Fitting a helical minibinder to a DUF2505 domain-containing protein

This site on a gammaproteobacterial DUF2505 domain-containing protein posed a problem of covering greasy, uneven surface. Leucine, isoleucine, proline and phenylalanine lay among loops whose exposed backbone groups needed water or hydrogen-bond partners.

Target sequence: MKIKVLHQYAQAVETVFGLFHDPAFMKAKYAGIGARNIEVLECAGSEGRYTVKVKREVPADVPSLLKKFLSPWNTLVQSETWEGKAGGPYRCKLSIEIAAVPVSIGGIMELRSEGAGCVNDVQLEIKCGIPLIGGKLADFVGGDAGKATQAEYEFIRAHLAGA

Starting binder, 93 residues: MRRLRRELRELRDDPNLTPERLRRFARRAVREVRALVERLRRSSDPEAREFAREWEGAERAWDRYVDGRETYPTDFVIKALALLLKIAEHYEQ

Structure prediction before any mutation:
């Protein structure tokens, strides 16, 4: 399953990139979209290379067949490697590991200037190794990923508007 | 399936685990799940019949793995087997 979205922001690319690498904002963002037990394990960078690693628990919309066997909370570990110079574009490779299921999310992002603002070009792919129960596992993870991606964008836009 | 779940935990914790040892275990587990599913197709429990139908959709992918025609990271296989056997144990009763 693939997710492809363009997230537009009225603010300059450096303002948005700064938020993406602010540990306090990361915690506020993930808490604001329903995550708990948020741990910023890595957030560092210099000379055009930046790394982020965040562990968190998120609510899961578990299919009825699987509700007896899976927690209503998924543990996610997200790793991001960003490259770019001031003014952008900033390019990211990311992966999300999900502790309890044989599914991972991989992707890329490109944050670039657009007029006076910027756009983040997000492409994610949900990968399921060995299917366990047809496509239900991939469908539930993919549906949750799409909802979380949209909620995250809405939180960031609201934050920037109120700043 | 309880015995298989215990064995899987032991394999997961074994520092000498190899991909081939995990594949051999998986072959045994898939054989037992297949036998269980044959019984579940006729179960009066609709959830058990749903598990059997979902297994049938996944069976070919499992066969490719256990026969050596596919490879996966060890962690993915362990997670997949743990969940599969947990579900199978539930409906084995």
């Amino acid at each position: 399953m693939k997710i492809k979205v363009l997230h537009q922001y009225a603010q300059a690319v450096e303002t948005v990139f700064g938020l993406f690498h602010d540990p306090a904002f990361m915690k506020a963002k993930y808490a604001g979209i329903g995550a708990r037990n948020i741990e910023v394990l890595e957030c560092a960078g210099s000379e055009g290379r930046y790394t982020v690693k965040v562990k968190r628990e998120v609510p899961a919309d578990v299919p009825s067949l699987l509700k007896k066997f899976l927690s209503p909370w998924n543990t996610l570990v997200q790793s991001e490697t960003w490259e770019g110079k001031a003014g952008g574009p900033y390019r990211c490779k990311l992966s999300i590991e999900i502790a309890a299921v044989p599914v991972s999310i991989g992707g890329i992002m490109e944050l670039r200037s657009e007029g006076a603002g910027c756009v983040n070009d997000v492409q994610l792919e949900i990968k399921c190794g060995i299917p366990l129960i047809g496509g239900k596992l991939a469908d539930f993870v993919g549906g949750d990923a799409g909802k979380a991606t949209q909620a995250e964008y809405e939180f960031i836009r609201a934050h920037l508007a109120g700043a | 399936m309880r015995r298989l779940r215990r064995e899987l935990r032991e394999l997961r914790d074994d520092p000498n685990l190899t991909p081939e040892r995990l594949r051999r275990f998986a072959r045994r587990a898939v054989r037992e799940v297949r036998a269980l599913v044959e019984r579940l197709r006729r179960s009066s429990d609709p959830e058990a019949r749903e598990f059997a139908r979902e297994w049938e959709g996944a069976e070919r992918a499992w066969d490719r793995y256990v026969d050596g025609r596919e490879t996966y990271p060890t962690d993915f296989v362990i997670k997949a087997l743990a969940l599969l056997l947990k579900i199978a144990e539930h409906y084995e009763q």

The binder met the site mainly through its third and fourth helices. Each mutant carried swaps in the template, the best binder so far, and was compared with it. All structures were modelled, and every effect on binding was a computed judgment, not a measurement.

The first mutant combined E50A, A58G, W62Y and L83A. Binder E50 had touched target L65, A58 and W62 the I130–P131 loop, and L83 both L70 and L132. It scored far below the template. Y62 held the loop, but A50 and G58 only grazed the target and A83 lost L70. Stripping nonpolar surface probably hurt, though no single swap could be blamed.

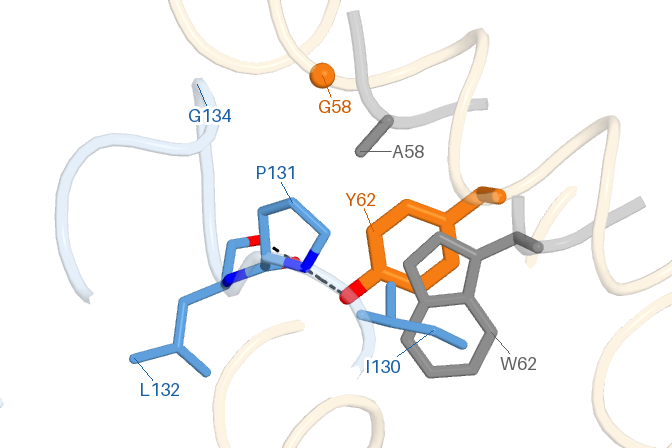
W62Y and A58G beside target I130, P131, L132 and G134, with old side chains gray, new ones orange and target residues blue. These views use one predicted model apiece and draw its polar contacts as dashes; the description keeps to bonds found in a majority of the models.

Next came A58M, F76W, K86T and Y91F. Binder A58 had met target P131, F76 had covered P102, V103 and G129, and K86 and Y91 had touched F69. The set was predicted to destabilize the complex greatly. W76 traded V103 for K127 and C128, while T86 and W62 lost their backbone hydrogen bonds to target F69 and P131, respectively, suggesting a disturbed fit.

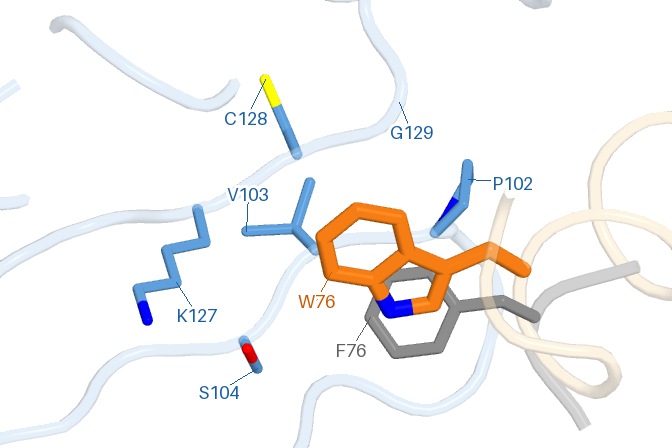
F76W with target P102, V103, K127 and G129.

L83F enlarged the binder leucine lying against target L70 and L132. This mutant scored below the template. The ring added target L66 and P102, but binder F76 lost V103 and K79 lost V101. Its bulk may have pushed the helix off the neighboring loop.

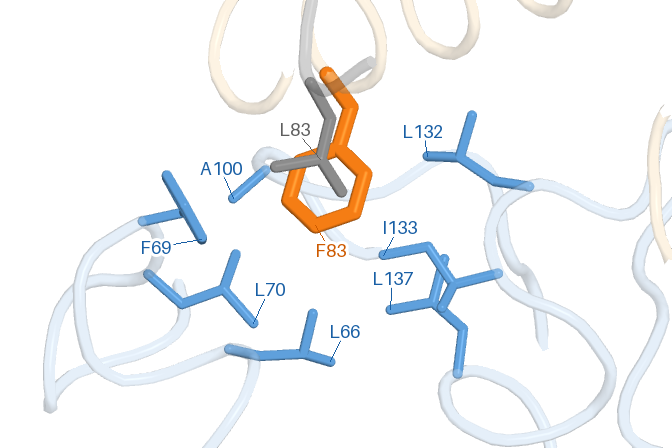
L83F among target L66, L70, L132 and L137.

Another mutant joined K79F, A80I, I87M and H90W. Binder K79 had hydrogen-bonded to the target's I98 backbone, A80 had touched P102, I87 had met F69 and I133, and H90 had met K68 and F69. Together they were predicted to destabilize the complex. F79 could not supply the hydrogen bond, I80 shifted to L132 and M87 left I133, so added grease apparently failed to replace specific contacts.

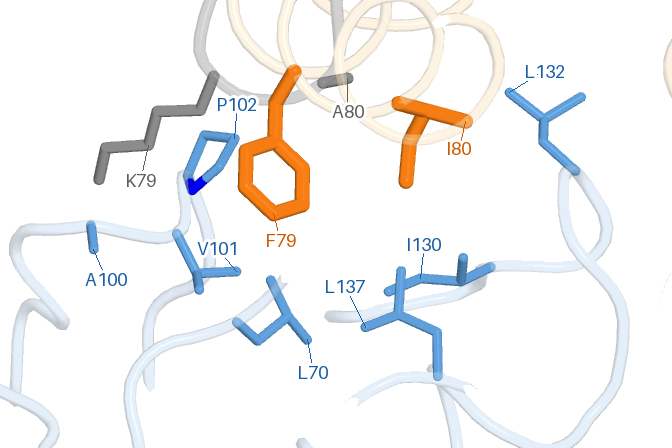
K79F and A80I near target V101, P102 and L132.

L83F was then combined with A58S, K86Q and H90Y, altering the binder's contacts with target L70, L132, P131, K68 and F69. The result scored below the template. S58 bonded to the I133 and G134 backbone, but Q86 lost the bond to F69. Binder F76 slipped from P102 and V103, consistent with crowding by F83.

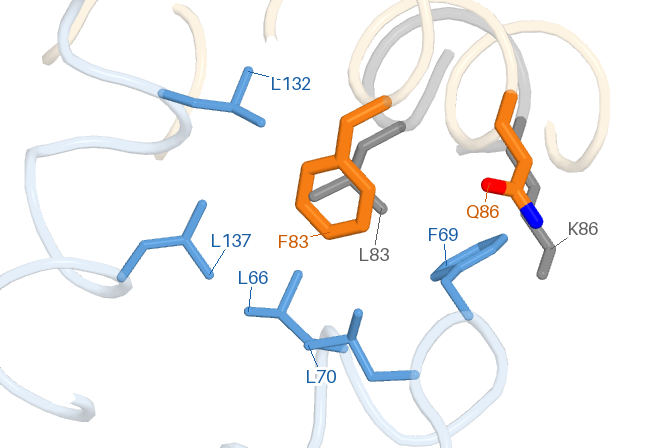
L83F and K86Q with target L66, F69, L70 and L132.

F76M replaced the binder ring resting on target P102, V103 and G129. It was predicted to stabilize the complex and became the template. Methionine touched the same residues, so contacts alone did not explain the gain. A flexible chain may have settled more easily between the loops.

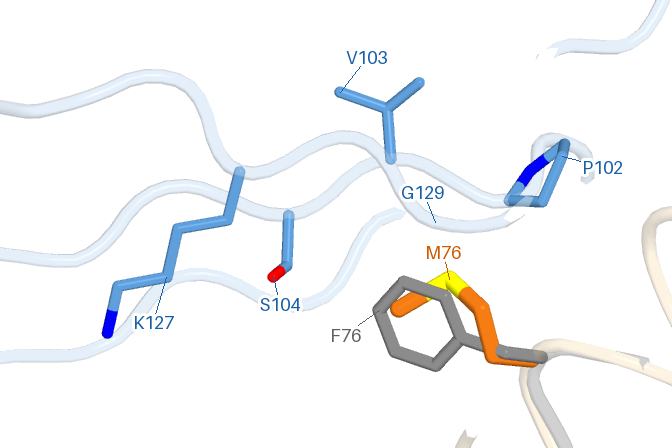
F76M beside target P102, V103 and G129.

E54L removed a binder glutamate that touched target L65 and I133 and formed a salt bridge with K136. The mutant scored about level with the template and was set aside. Leucine still met I133 and K136, so nonpolar contact perhaps offset the lost charge pair.

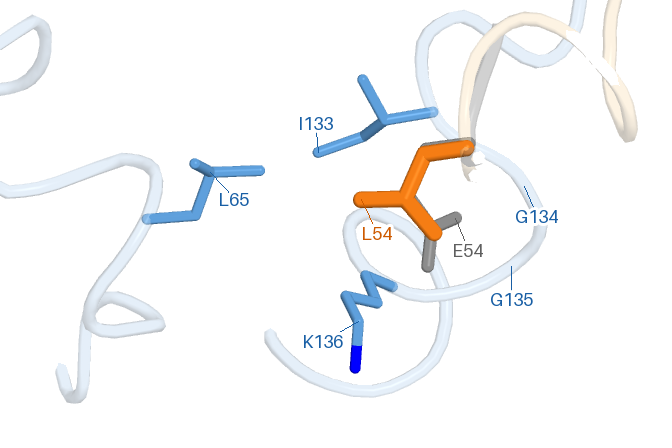
E54L with target L65, I133 and K136.

Y72K changed a binder loop tyrosine lying against target G129 and I130. Predicted stability was essentially unchanged, and the template stayed. Lysine kept both neighbors and hydrogen-bonded to the G129 backbone, suggesting that a ring was optional here.

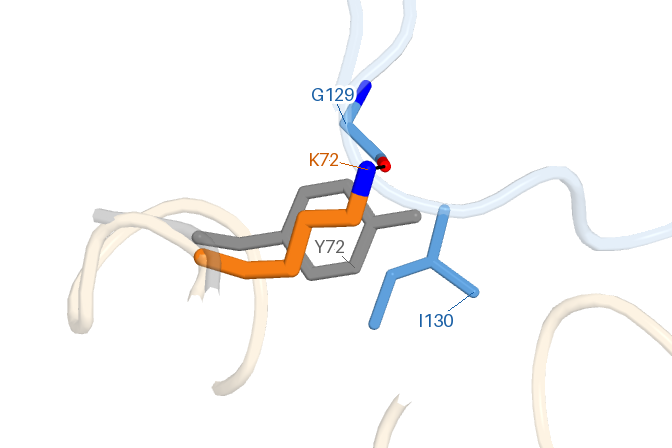
Y72K next to target G129 and I130.

E54L returned alongside W55F, R69E and L84A. Binder E54 had paired with target K136 and L84 had touched L132, while W55 and R69 had no steady target partner. This mutant scored above the template, and all four swaps were carried forward with M76. F55 now met L132 and I133, A84 kept L132, and binder F51 gained L65 and L66. Binder E69 remained uninvolved. Smaller side chains may have let the nonpolar face seat better, but no swap earned individual credit.

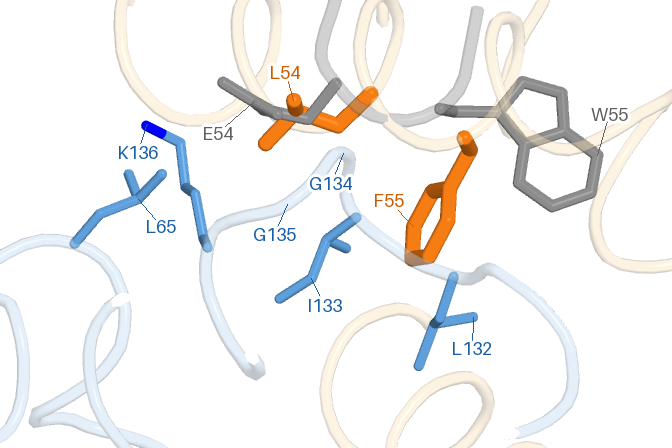
E54L and W55F near target L132, I133 and K136.

F51Y added a hydroxyl to the binder ring nestled among target L65, L66, F69 and I133. The swap was predicted to destabilize the complex. Tyrosine hydrogen-bonded to the L65 backbone but lost L66 and I133. Satisfying the hydroxyl probably drew the ring out of its greasy seat.

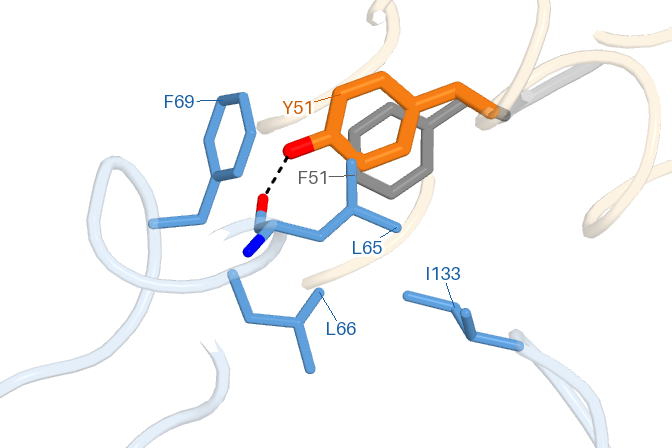
F51Y among target L65, L66, F69 and I133.

K79R altered the binder lysine that bonded to the target's I98 backbone and ran along A99, V101 and P102. It scored below the template. Arginine kept that bond, added one to V101 and formed a salt bridge with E97, while losing A99. These contacts did not readily explain the drop, although the broader tip may have fitted less well.

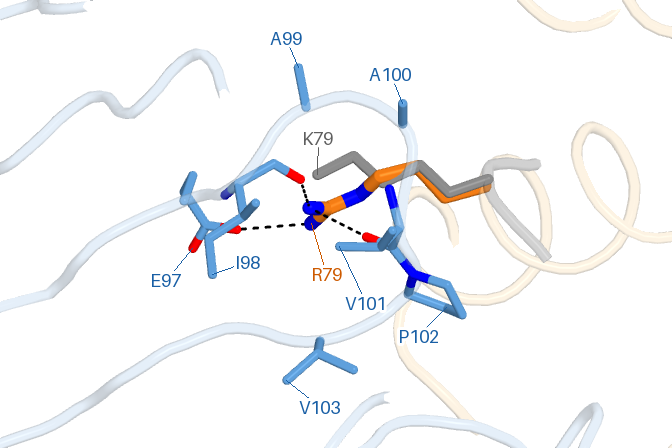
K79R with target E97, I98, V101 and P102.

The next mutant carried L54V, F55I, A58P and M76F. Binder L54 had touched target I133 and K136, F55 had met L132 and I133, A58 had met P131 and L132, and M76 had rested on P102. A large destabilization was predicted. F76 regained V103 and G129, but I55 only brushed its partners. Proline and beta-branched residues suit helices poorly, so the third helix may have suffered.

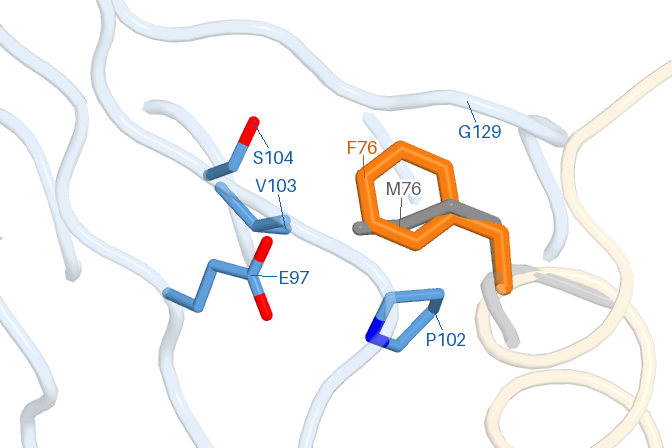
M76F beside target P102, V103 and G129.

A58R put a long, charged chain where the binder's alanine met target P131 and L132. It scored below the template. Arginine also reached G134, but binder F51 lost L65, L66 and F69, as though the extra bulk had levered the helix away.

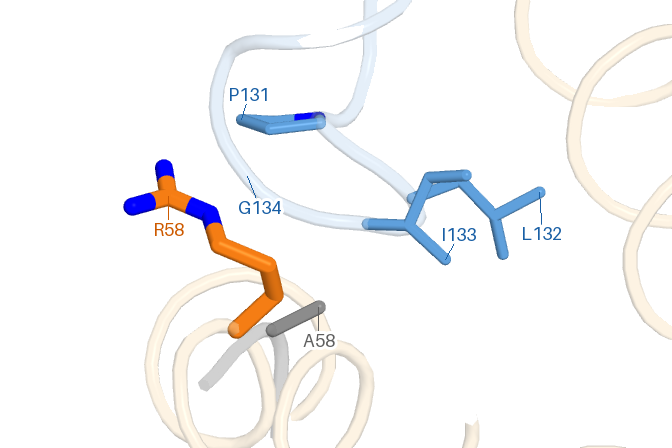
A58R with target P131, L132 and G134.

E50P replaced a helical binder glutamate touching target L65. The mutant scored far below the template. Proline hardly reached L65, binder E47 lost it, and F51 lost L66. Lacking a backbone NH, proline probably distorted the helix.

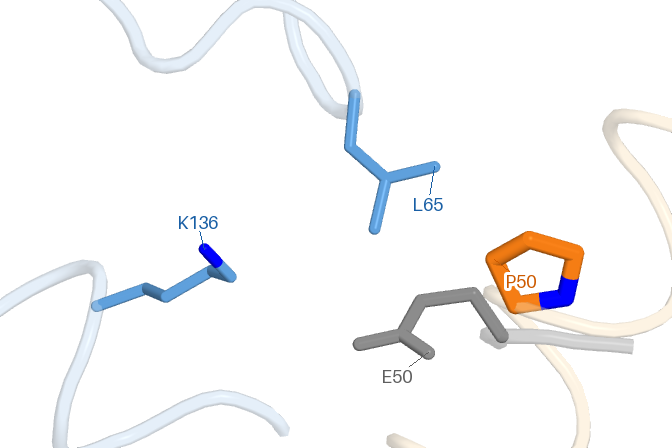
E50P near target L65 and K136.

K79L made a nonpolar residue of the binder lysine bonded to the target's I98 backbone. It was predicted to destabilize the complex severely. Leucine touched A100 and P102 but lost the bond, and distant binder F51 left L65, L66 and F69. With phenylalanine and arginine also appearing in lower-scoring mutants, lysine's slim shape and charged tip both seemed to matter.

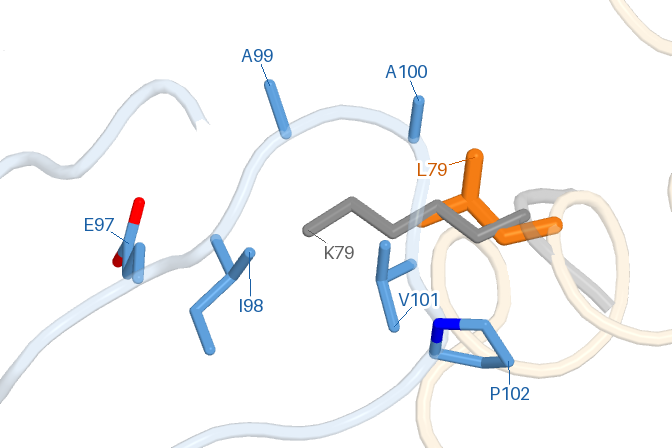
K79L with target I98, A100 and P102.

The best design carried E54L, W55F, R69E, F76M and L84A, and its confidently modelled complex scored far above the starting one.

Final binder: MRRLRRELRELRDDPNLTPERLRRFARRAVREVRALVERLRRSSDPEAREFARLFEGAERAWDRYVDGEETYPTDMVIKALALALKIAEHYEQ

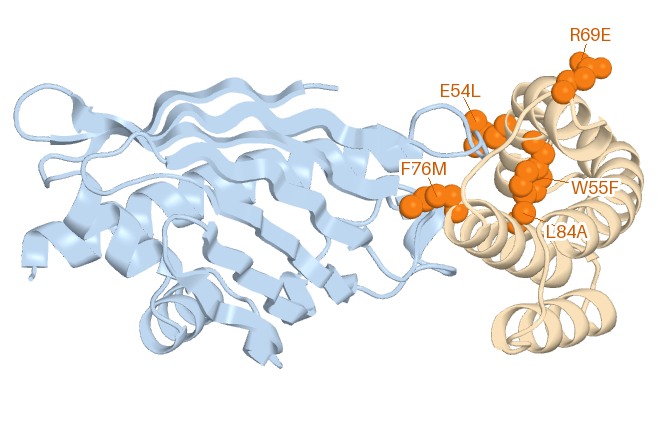
The final complex, with the target pale blue, the binder pale orange and side chains that differ from the start as orange spheres.

The predictions favored a closely fitted nonpolar core. On the binder, that meant phenylalanine at 51 against target L65, L66, F69 and I133, and leucine at 83 against L70, L132 and L137. Small A58 suited P131 and L132, and flexible M76 suited P102. Binder L54, F55 and A84 were favored as part of a group, covering target L132 and I133.

Around that core, the predictions favored lysine at binder position 79, bonded to the target's I98 backbone. Binder W62 and K86 also bonded to backbone, at target P131 and F69, though neither was tested alone, and position 72 accepted tyrosine or lysine. They argued against proline in the third helix, extra bulk at 58 or 83, a hydroxyl at 51, and replacing K79, even for an added salt bridge.